# Changing a minibinder against a Clostridium thioredoxin family protein

The target is a thioredoxin family protein from Clostridium.

Target sequence: MEELKGLSYDEYLKKATKEHLDMIKEQEELSVISGEGISEARRVSEDIVLRVYSETRCKDAATALPILLEMSKINPKIKLEFFSLEENKEKITNLIGKAKIPTILRVDKKGNVLGNYIEFPESVNKKINDSNKEKLVKEFRSGIYSKIIENEFLDLIKKEAY

Starting binder: MSEKEKYIEFFEERLEVLREEGLDELAELTERYINAIKAGGPSEELMAVNNEFANIGLDAMVAIAELVQAHEEKRRQ

Here is the predicted structure of the unmutated complex.
């Protein structure tokens, strides 16, 4: 079995300043997985690799990641590898047409992209416009969209689940 | 001001708008959310409120956000 590439979450956090860590800790209290999300993550029977391109300074990453990290903690088949988006900006732009934080890619053993989550939940991305963006981003960062985030992560990991 | 306190203030402003508009069920749900995040940490209540917001749906949440923004713009005249 090929080992995980990229950083563990603990190694990723070594890049963080005190201010980044304080913000990350606060966001962890706001972004929560549901009991249904726990049960569905536990049911994933396939080995899943998710490459997480992120920066510790980013509130949007700090909002989404606690939910995904809990899924990975619950089910070790859901493996997370962490990368700097800034160090991989050209690669990510070539793969998916844009370089946003976070970018989460589900990959196969050959590195082919099987699915993604880019910046916000796709349902939220489709609703953002110039007039509502400030409010929607603040709502997202508050954690009030936690169930929406969870559902899109479940869609990402469950394509072959069951 | 902590990020948690900023979000509480943000949703308290929303709560005011929801009450002014007579959207009482959404106001009650928003008040539950405020109280849940004040209590801190993951909790069954926070999970339940998050489920209720997801059930209302993103279209409704976007409409609320736009309503709140319109009220703020009028107050700044």
């Amino acid at each position: 079995m090929e080992e995980l590439k990229g950083l563990s979450y603990d190694e990723y956090l070594k890049k963080a300043t005190k201010e980044h860590l304080d913000m990350i800790k606060e966001q962890e209290e706001l972004s929560v997985i549901s009991g249904e999300g726990i049960s569905e993550a536990r049911r994933v029977s396939e080995d899943i690799v998710l490459r997480v391109y992120s920066e510790t300074r980013c509130k949007d990453a700090a909002t989404a990641l606690p939910i995904l990290l809990e899924m990975s903690k619950i089910n070790p088949k859901i493996k997370l590898e962490f990368f700097s988006l800034e160090e991989n900006k050209e690669k990510i732009t070539n793969l998916i047409g844009k370089a946003k934080i976070p970018t989460i890619l589900r990959v196969d053993k050959k590195g082919n992209v099987l699915g993604n989550y880019i910046e916000f939940p796709e349902s939220v991305n489709k609703k953002i416009n110039d007039s509502n963006k400030e409010k929607l981003v603040k709502e997202f960062r508050s954690g009030i969209y936690s169930k929406i985030i969870e559902n899109e992560f479940l869609d990402l990991i469950k394509k072959e689940a069951y | 001001m902590s990020e948690k306190e900023k979000y509480i203030e943000f949703f308290e402003e929303r709560l005011e708008v929801l009450r002014e508009e007579g959207l009482d069920e959404l106001a009650e749900l928003t008040e539950r959310y405020i109280n849940a995040i004040k209590a801190g940490g993951p909790s069954e209540e926070l999970m339940a409120v998050n489920n209720e917001f997801a059930n209302i749906g993103l279209d409704a949440m976007v409409a609320i956000a736009e309503l709140v923004q319109a009220h703020e713009e009028k107050r700044r005249q």

All structures and effects described here are computer predictions, and none has been confirmed by experiment.

## 1. E3L

Here E3L keeps predicted binding steady. In the binder's first helix, Glu3 forms a salt bridge with target Lys59. Leucine gives this up but keeps the backbone hydrogen bond to target Glu26 and reaches target Gln27 and Leu30, perhaps an even trade. The starting binder remains the parent sequence, the best design so far and the basis of the next mutant.

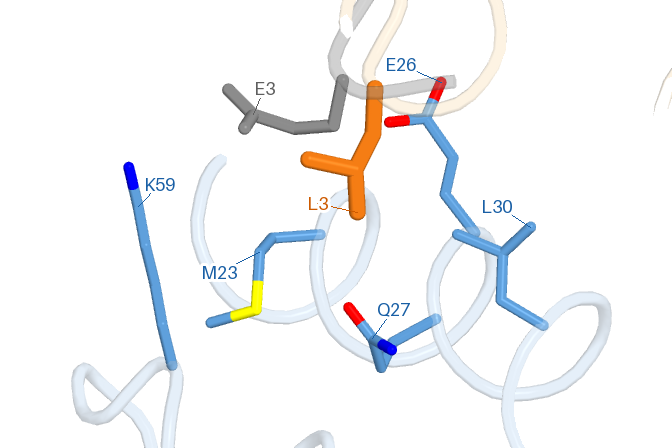
E3L, with the old side chain in gray, the new one in orange, and target residues including Glu26, Leu30 and Lys59 in blue. Throughout, dashed lines are the polar contacts of just the one model drawn; the text follows the consensus of the predictions, so the two can differ.

## 2. S2G

Predicted binding strength for the S2G mutant seems level with the parent sequence. Serine and glycine both only graze target Glu26 from the binder's amino terminus, so little is at stake. The change is not kept.

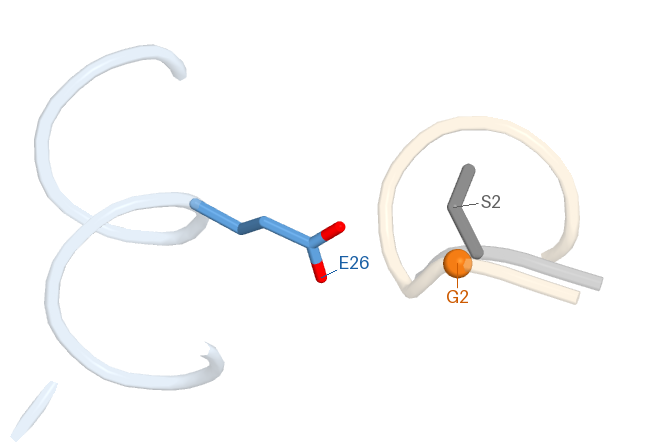
S2G beside target Glu26.

## 3. L58H

With L58H, the binder is expected to bind the target far less readily. Leu58, in its fourth helix, nestles among target Ser123, Val124, Lys127 and Tyr145. Histidine keeps these neighbors and adds a hydrogen bond to the Ser123 backbone, but a polar ring probably suits this largely nonpolar patch poorly. Leucine stays.

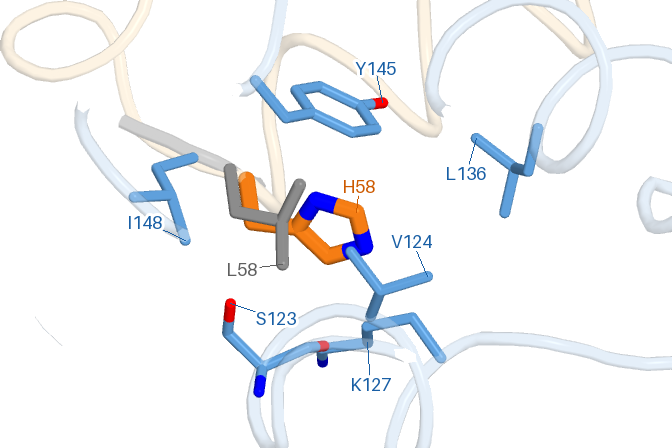
L58H among target Ser123, Val124, Lys127 and Tyr145.

## 4. V62K

Here V62K lowers predicted binding. Val62, a helical turn further along the binder, rests against target Lys127 and Leu136. Lysine leaves both and only brushes target Asn129 and Asn132. Lost nonpolar contact is a likely cause, and valine is retained.

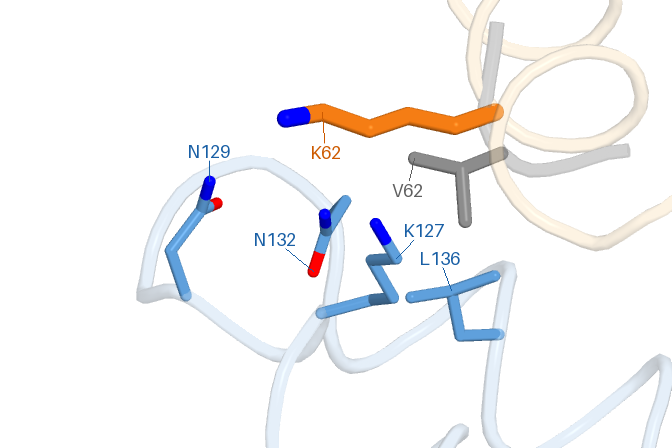
V62K with target Lys127, Asn129, Asn132 and Leu136.

## 5. M61I+E72K

Computed binding for the M61I+E72K mutant is weaker than for the parent sequence. Both changes lie in the fourth helix. Met61 spans target Ile144 and Tyr145, whereas branched isoleucine reaches only Tyr145. Lys72 turns a salt bridge with target Lys135 into a meeting of like charges. Either could be responsible, and neither is kept.

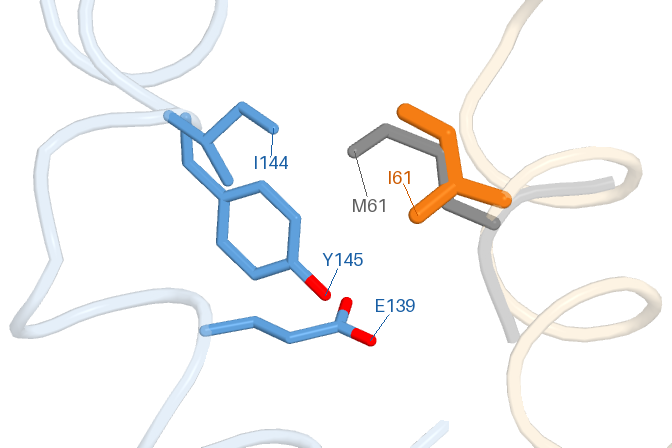
M61I near target Ile144 and Tyr145.

## 6. R14I

Carrying R14I, the binder is predicted to bind more readily. Arg14, in the first helix, forms a salt bridge with target Glu139, which isoleucine hardly reaches. Elsewhere, binder Ala65 gains contact with target Leu136 and a backbone hydrogen bond to Glu139, although binder Lys4 loses its salt bridge to target Glu29. Removing the long arginine may let the fourth helix settle differently. This mutant becomes the parent sequence.

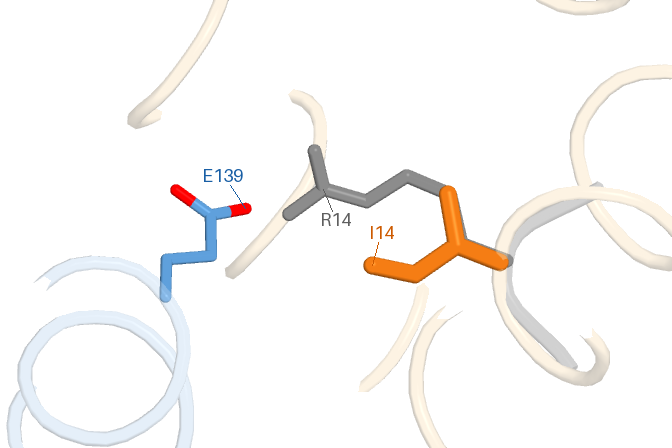
R14I beside target Glu139.

## 7. I64W+E66Q

Here I64W+E66Q sharply lowers predicted binding. In the fourth helix, tryptophan at 64 only skims target Glu139, as isoleucine does, so its bulk buys no new contact. Gln66 loses the hydrogen bond that Glu66 makes to target Asn132. That loss or the awkward size of tryptophan could matter, and the pair is dropped.

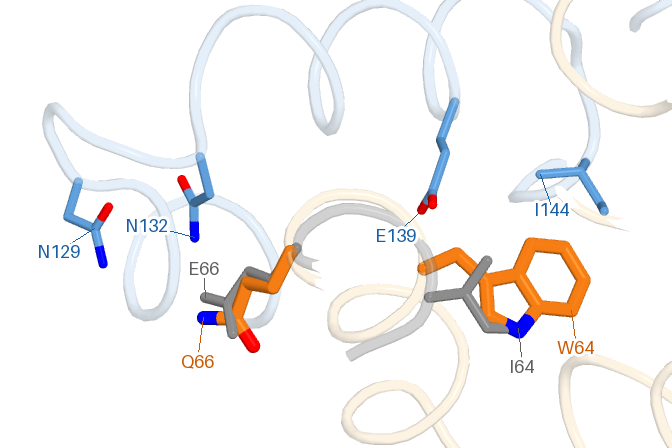
I64W+E66Q with target Asn129, Asn132, Glu139 and Ile144.

## 8. Y7Q+A65D

Modelled binding for the Y7Q+A65D mutant seems level with the parent sequence. The first helix's Tyr7 lies against target Leu30, Arg141 and Ser142, while glutamine retains only Ser142. Asp65 leaves target Leu136 and brings negative charge near target Glu139. Binder Lys4 regains its salt bridge, but the contacts do not really explain why these losses are tolerated. Neither change is kept.

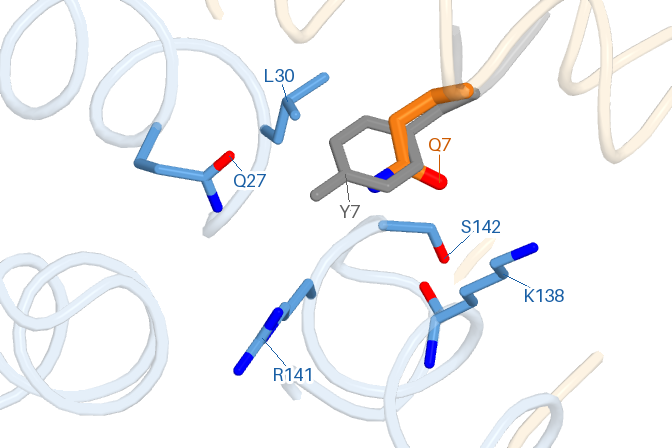
Y7Q with target Leu30, Arg141 and Ser142.

## 9. K6R+E66D

With K6R+E66D, the binder is expected to bind less readily. Arginine at 6, in the first helix, preserves a positive charge near target Lys59. The shorter Asp66 loses the hydrogen bond to target Asn132, and binder Ala65 slips from target Leu136. Both replacements of Glu66 accompany a decline, though neither is tested alone. The parent sequence stands.

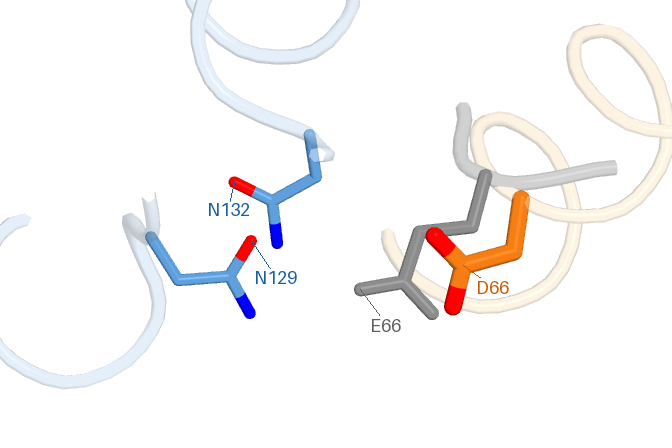
E66D near target Asn129 and Asn132.

## 10. K4A+P42L

Here K4A+P42L lowers computed binding. Ala4 loses the lysine's faint contact with target Glu26 and Glu29. Pro42, in the loop before the binder's third helix, sits against target Val32, but leucine finds no lasting partner. Proline's rigidity may help shape that loop, although the changes cannot be separated. Both are discarded.

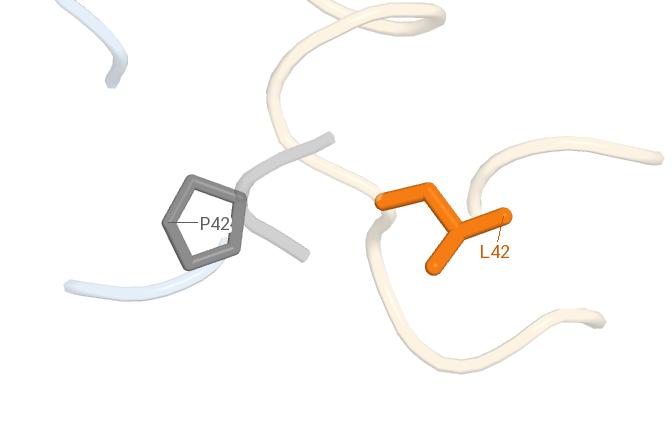
P42L, with the old binder laid onto the new pose and no target residue close enough to draw.

## 11. K4G+I14L

Predicted binding for the K4G+I14L mutant is much weaker than for the parent sequence. Gly4 loses touch with target Glu26 and Glu29, and Leu14 with target Glu139. Such faint contacts hardly explain so large a drop. Glycine may destabilize the first helix, but a cost from leucine cannot be excluded. Neither change is kept.

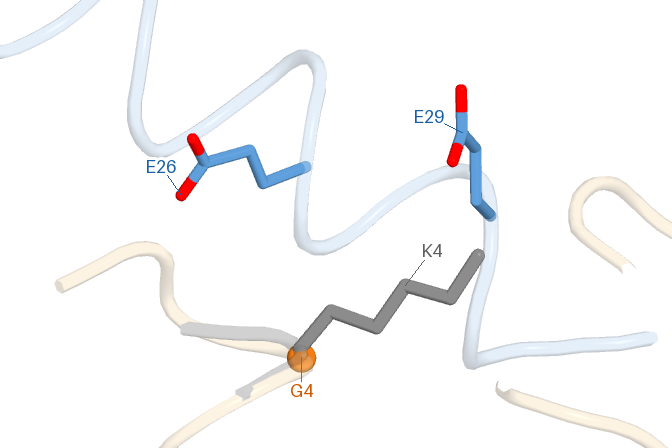
K4G near target Glu26 and Glu29.

## 12. Y33F

Carrying Y33F, the binder is predicted to bind as before. Tyr33, in the second helix, hydrogen bonds to target Ser142. Phenylalanine cannot, yet it still lies against target Ser142 and Ile144, suggesting that the ring matters more than the hydroxyl. The parent sequence keeps tyrosine.

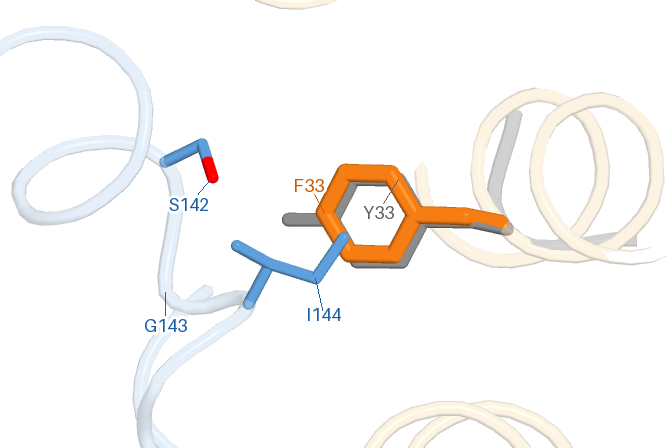
Y33F beside target Ser142, Gly143 and Ile144.

## 13. Q69A

Here Q69A keeps modelled binding steady. Gln69, in the fourth helix, leans on target Lys135, while alanine makes only glancing contact there and with target Ser131. The glutamine appears dispensable, but with no gain the change is dropped.

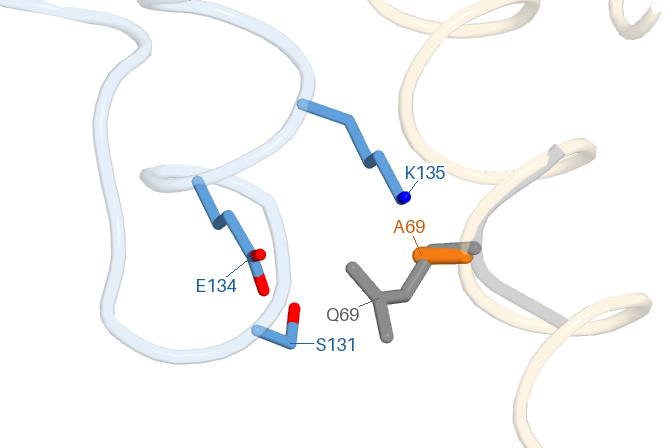
Q69A with target Ser131, Glu134 and Lys135.

## 14. N51S+L58I

Expected binding for the N51S+L58I mutant is about level with the parent sequence. Position 51, in the third helix, remains at the fringe near target Lys147. Ile58 loses target Ile148 but keeps target Ser123, Val124, Lys127 and Tyr145. Compared with histidine, this suggests that aliphatic character matters more here than exact shape. The parent sequence is unchanged.

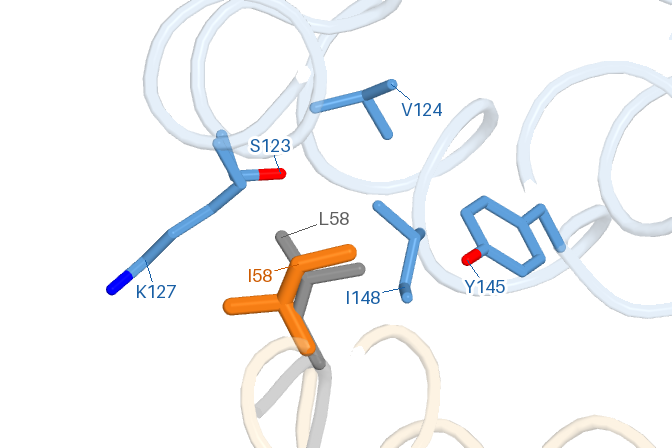
L58I among target Ser123, Val124, Lys127, Tyr145 and Ile148.

## 15. R76E

With R76E, the binder is expected to bind as before. Neither side chain makes lasting contact with the target from this end of the fourth helix, which probably explains why reversing the charge matters so little. The change is not kept.

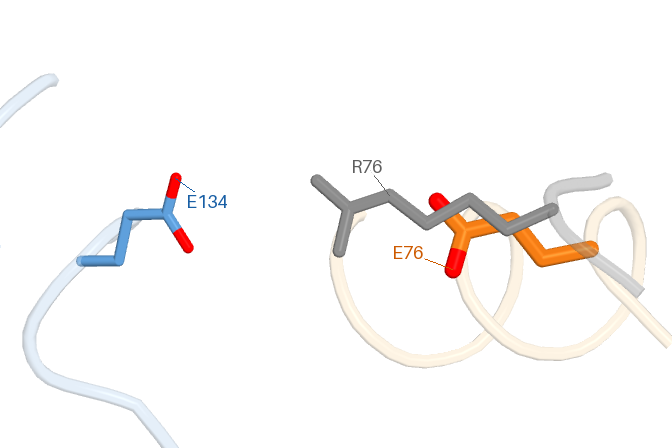
R76E with target Glu134.

## 16. A54D+A65E

Here A54D+A65E lowers predicted binding. Asp54, in the third helix, touches target Lys147 as alanine does, without forming a salt bridge. Glu65 leaves target Leu136 and sits against the like-charged target Glu139, while binder Glu66 loses target Asn132. Repulsion is plausible, but the mutant containing Asp65 holds steady, so charge alone is an incomplete explanation. The pair is discarded.

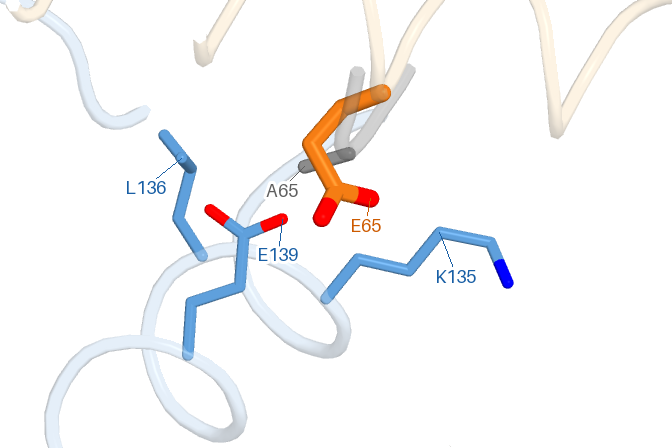
A65E with target Lys135, Leu136 and Glu139.

## 17. E3L+A65L

Predicted binding for the E3L+A65L mutant is stronger than for the parent sequence. Leu3 still touches target Glu26 but loses its hydrogen bond there, along with target Met23 and the salt bridge to target Lys59. Leu65 lies across target Lys135, Leu136 and Glu139, offering more nonpolar surface than alanine without adding charge. E3L alone is neutral in the starting binder, which hints at a role for Leu65, but neither change is isolated in this background. Both are kept.

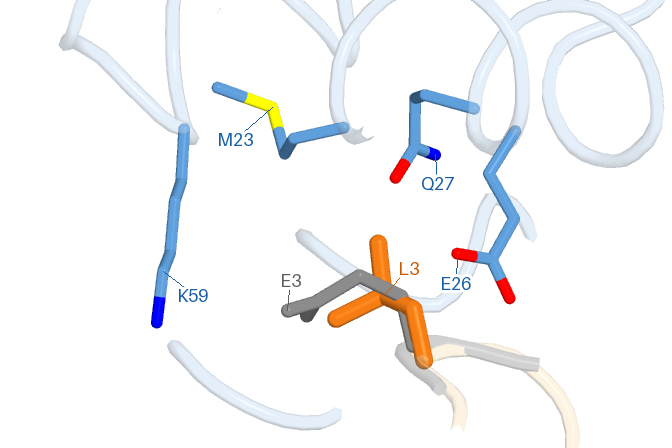
E3L with target Met23, Glu26, Gln27 and Lys59.

## What the predictions favor

The best design carries E3L+R14I+A65L. Its modelled interface is confident, and it is predicted to bind far better than the starting binder.

Final binder: MSLKEKYIEFFEEILEVLREEGLDELAELTERYINAIKAGGPSEELMAVNNEFANIGLDAMVAILELVQAHEEKRRQ

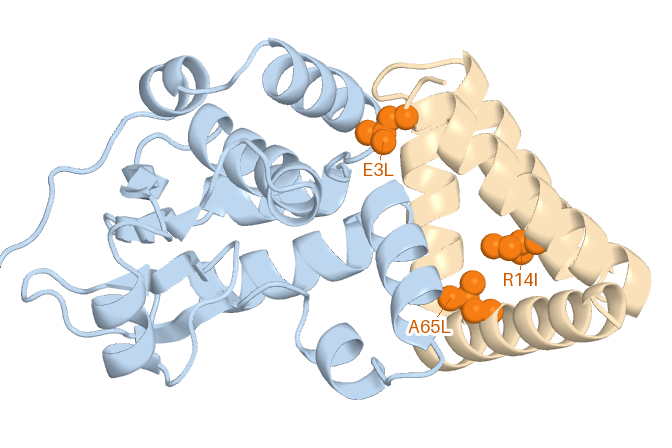
The final complex, with the target in pale blue, the binder in pale orange, and side chains that differ from the start as orange spheres.

The predictions favor a largely nonpolar face on the binder's fourth helix. Position 58 suits leucine or isoleucine against target Val124 and Tyr145, and position 62 prefers valine to lysine beside target Lys127. The best design also places Met61 over target Ile144 and Tyr145, and Leu65 against target Leu136. Its Asp59 and Glu72 pair with target Lys127 and Lys135.

On the other helices, binder Phe10, Phe11, Tyr33 and Phe53 cover the target stretch from Lys138 to Ile144, and either aromatic residue tried at 33 serves. Isoleucine is favored over arginine at 14, despite the lost salt bridge. Binder Pro42, Leu46 and Met47 meet the target loop from Val32 to Ser34. Binder positions 2, 69 and 76 tolerate the changes tried.

The clearest things to avoid are histidine at 58 and lysine at 62. Paired changes suggest further caution about glycine in the first helix, tryptophan at 64, replacing Pro42 or Glu66, and placing a like charge beside target Lys135 or Glu139.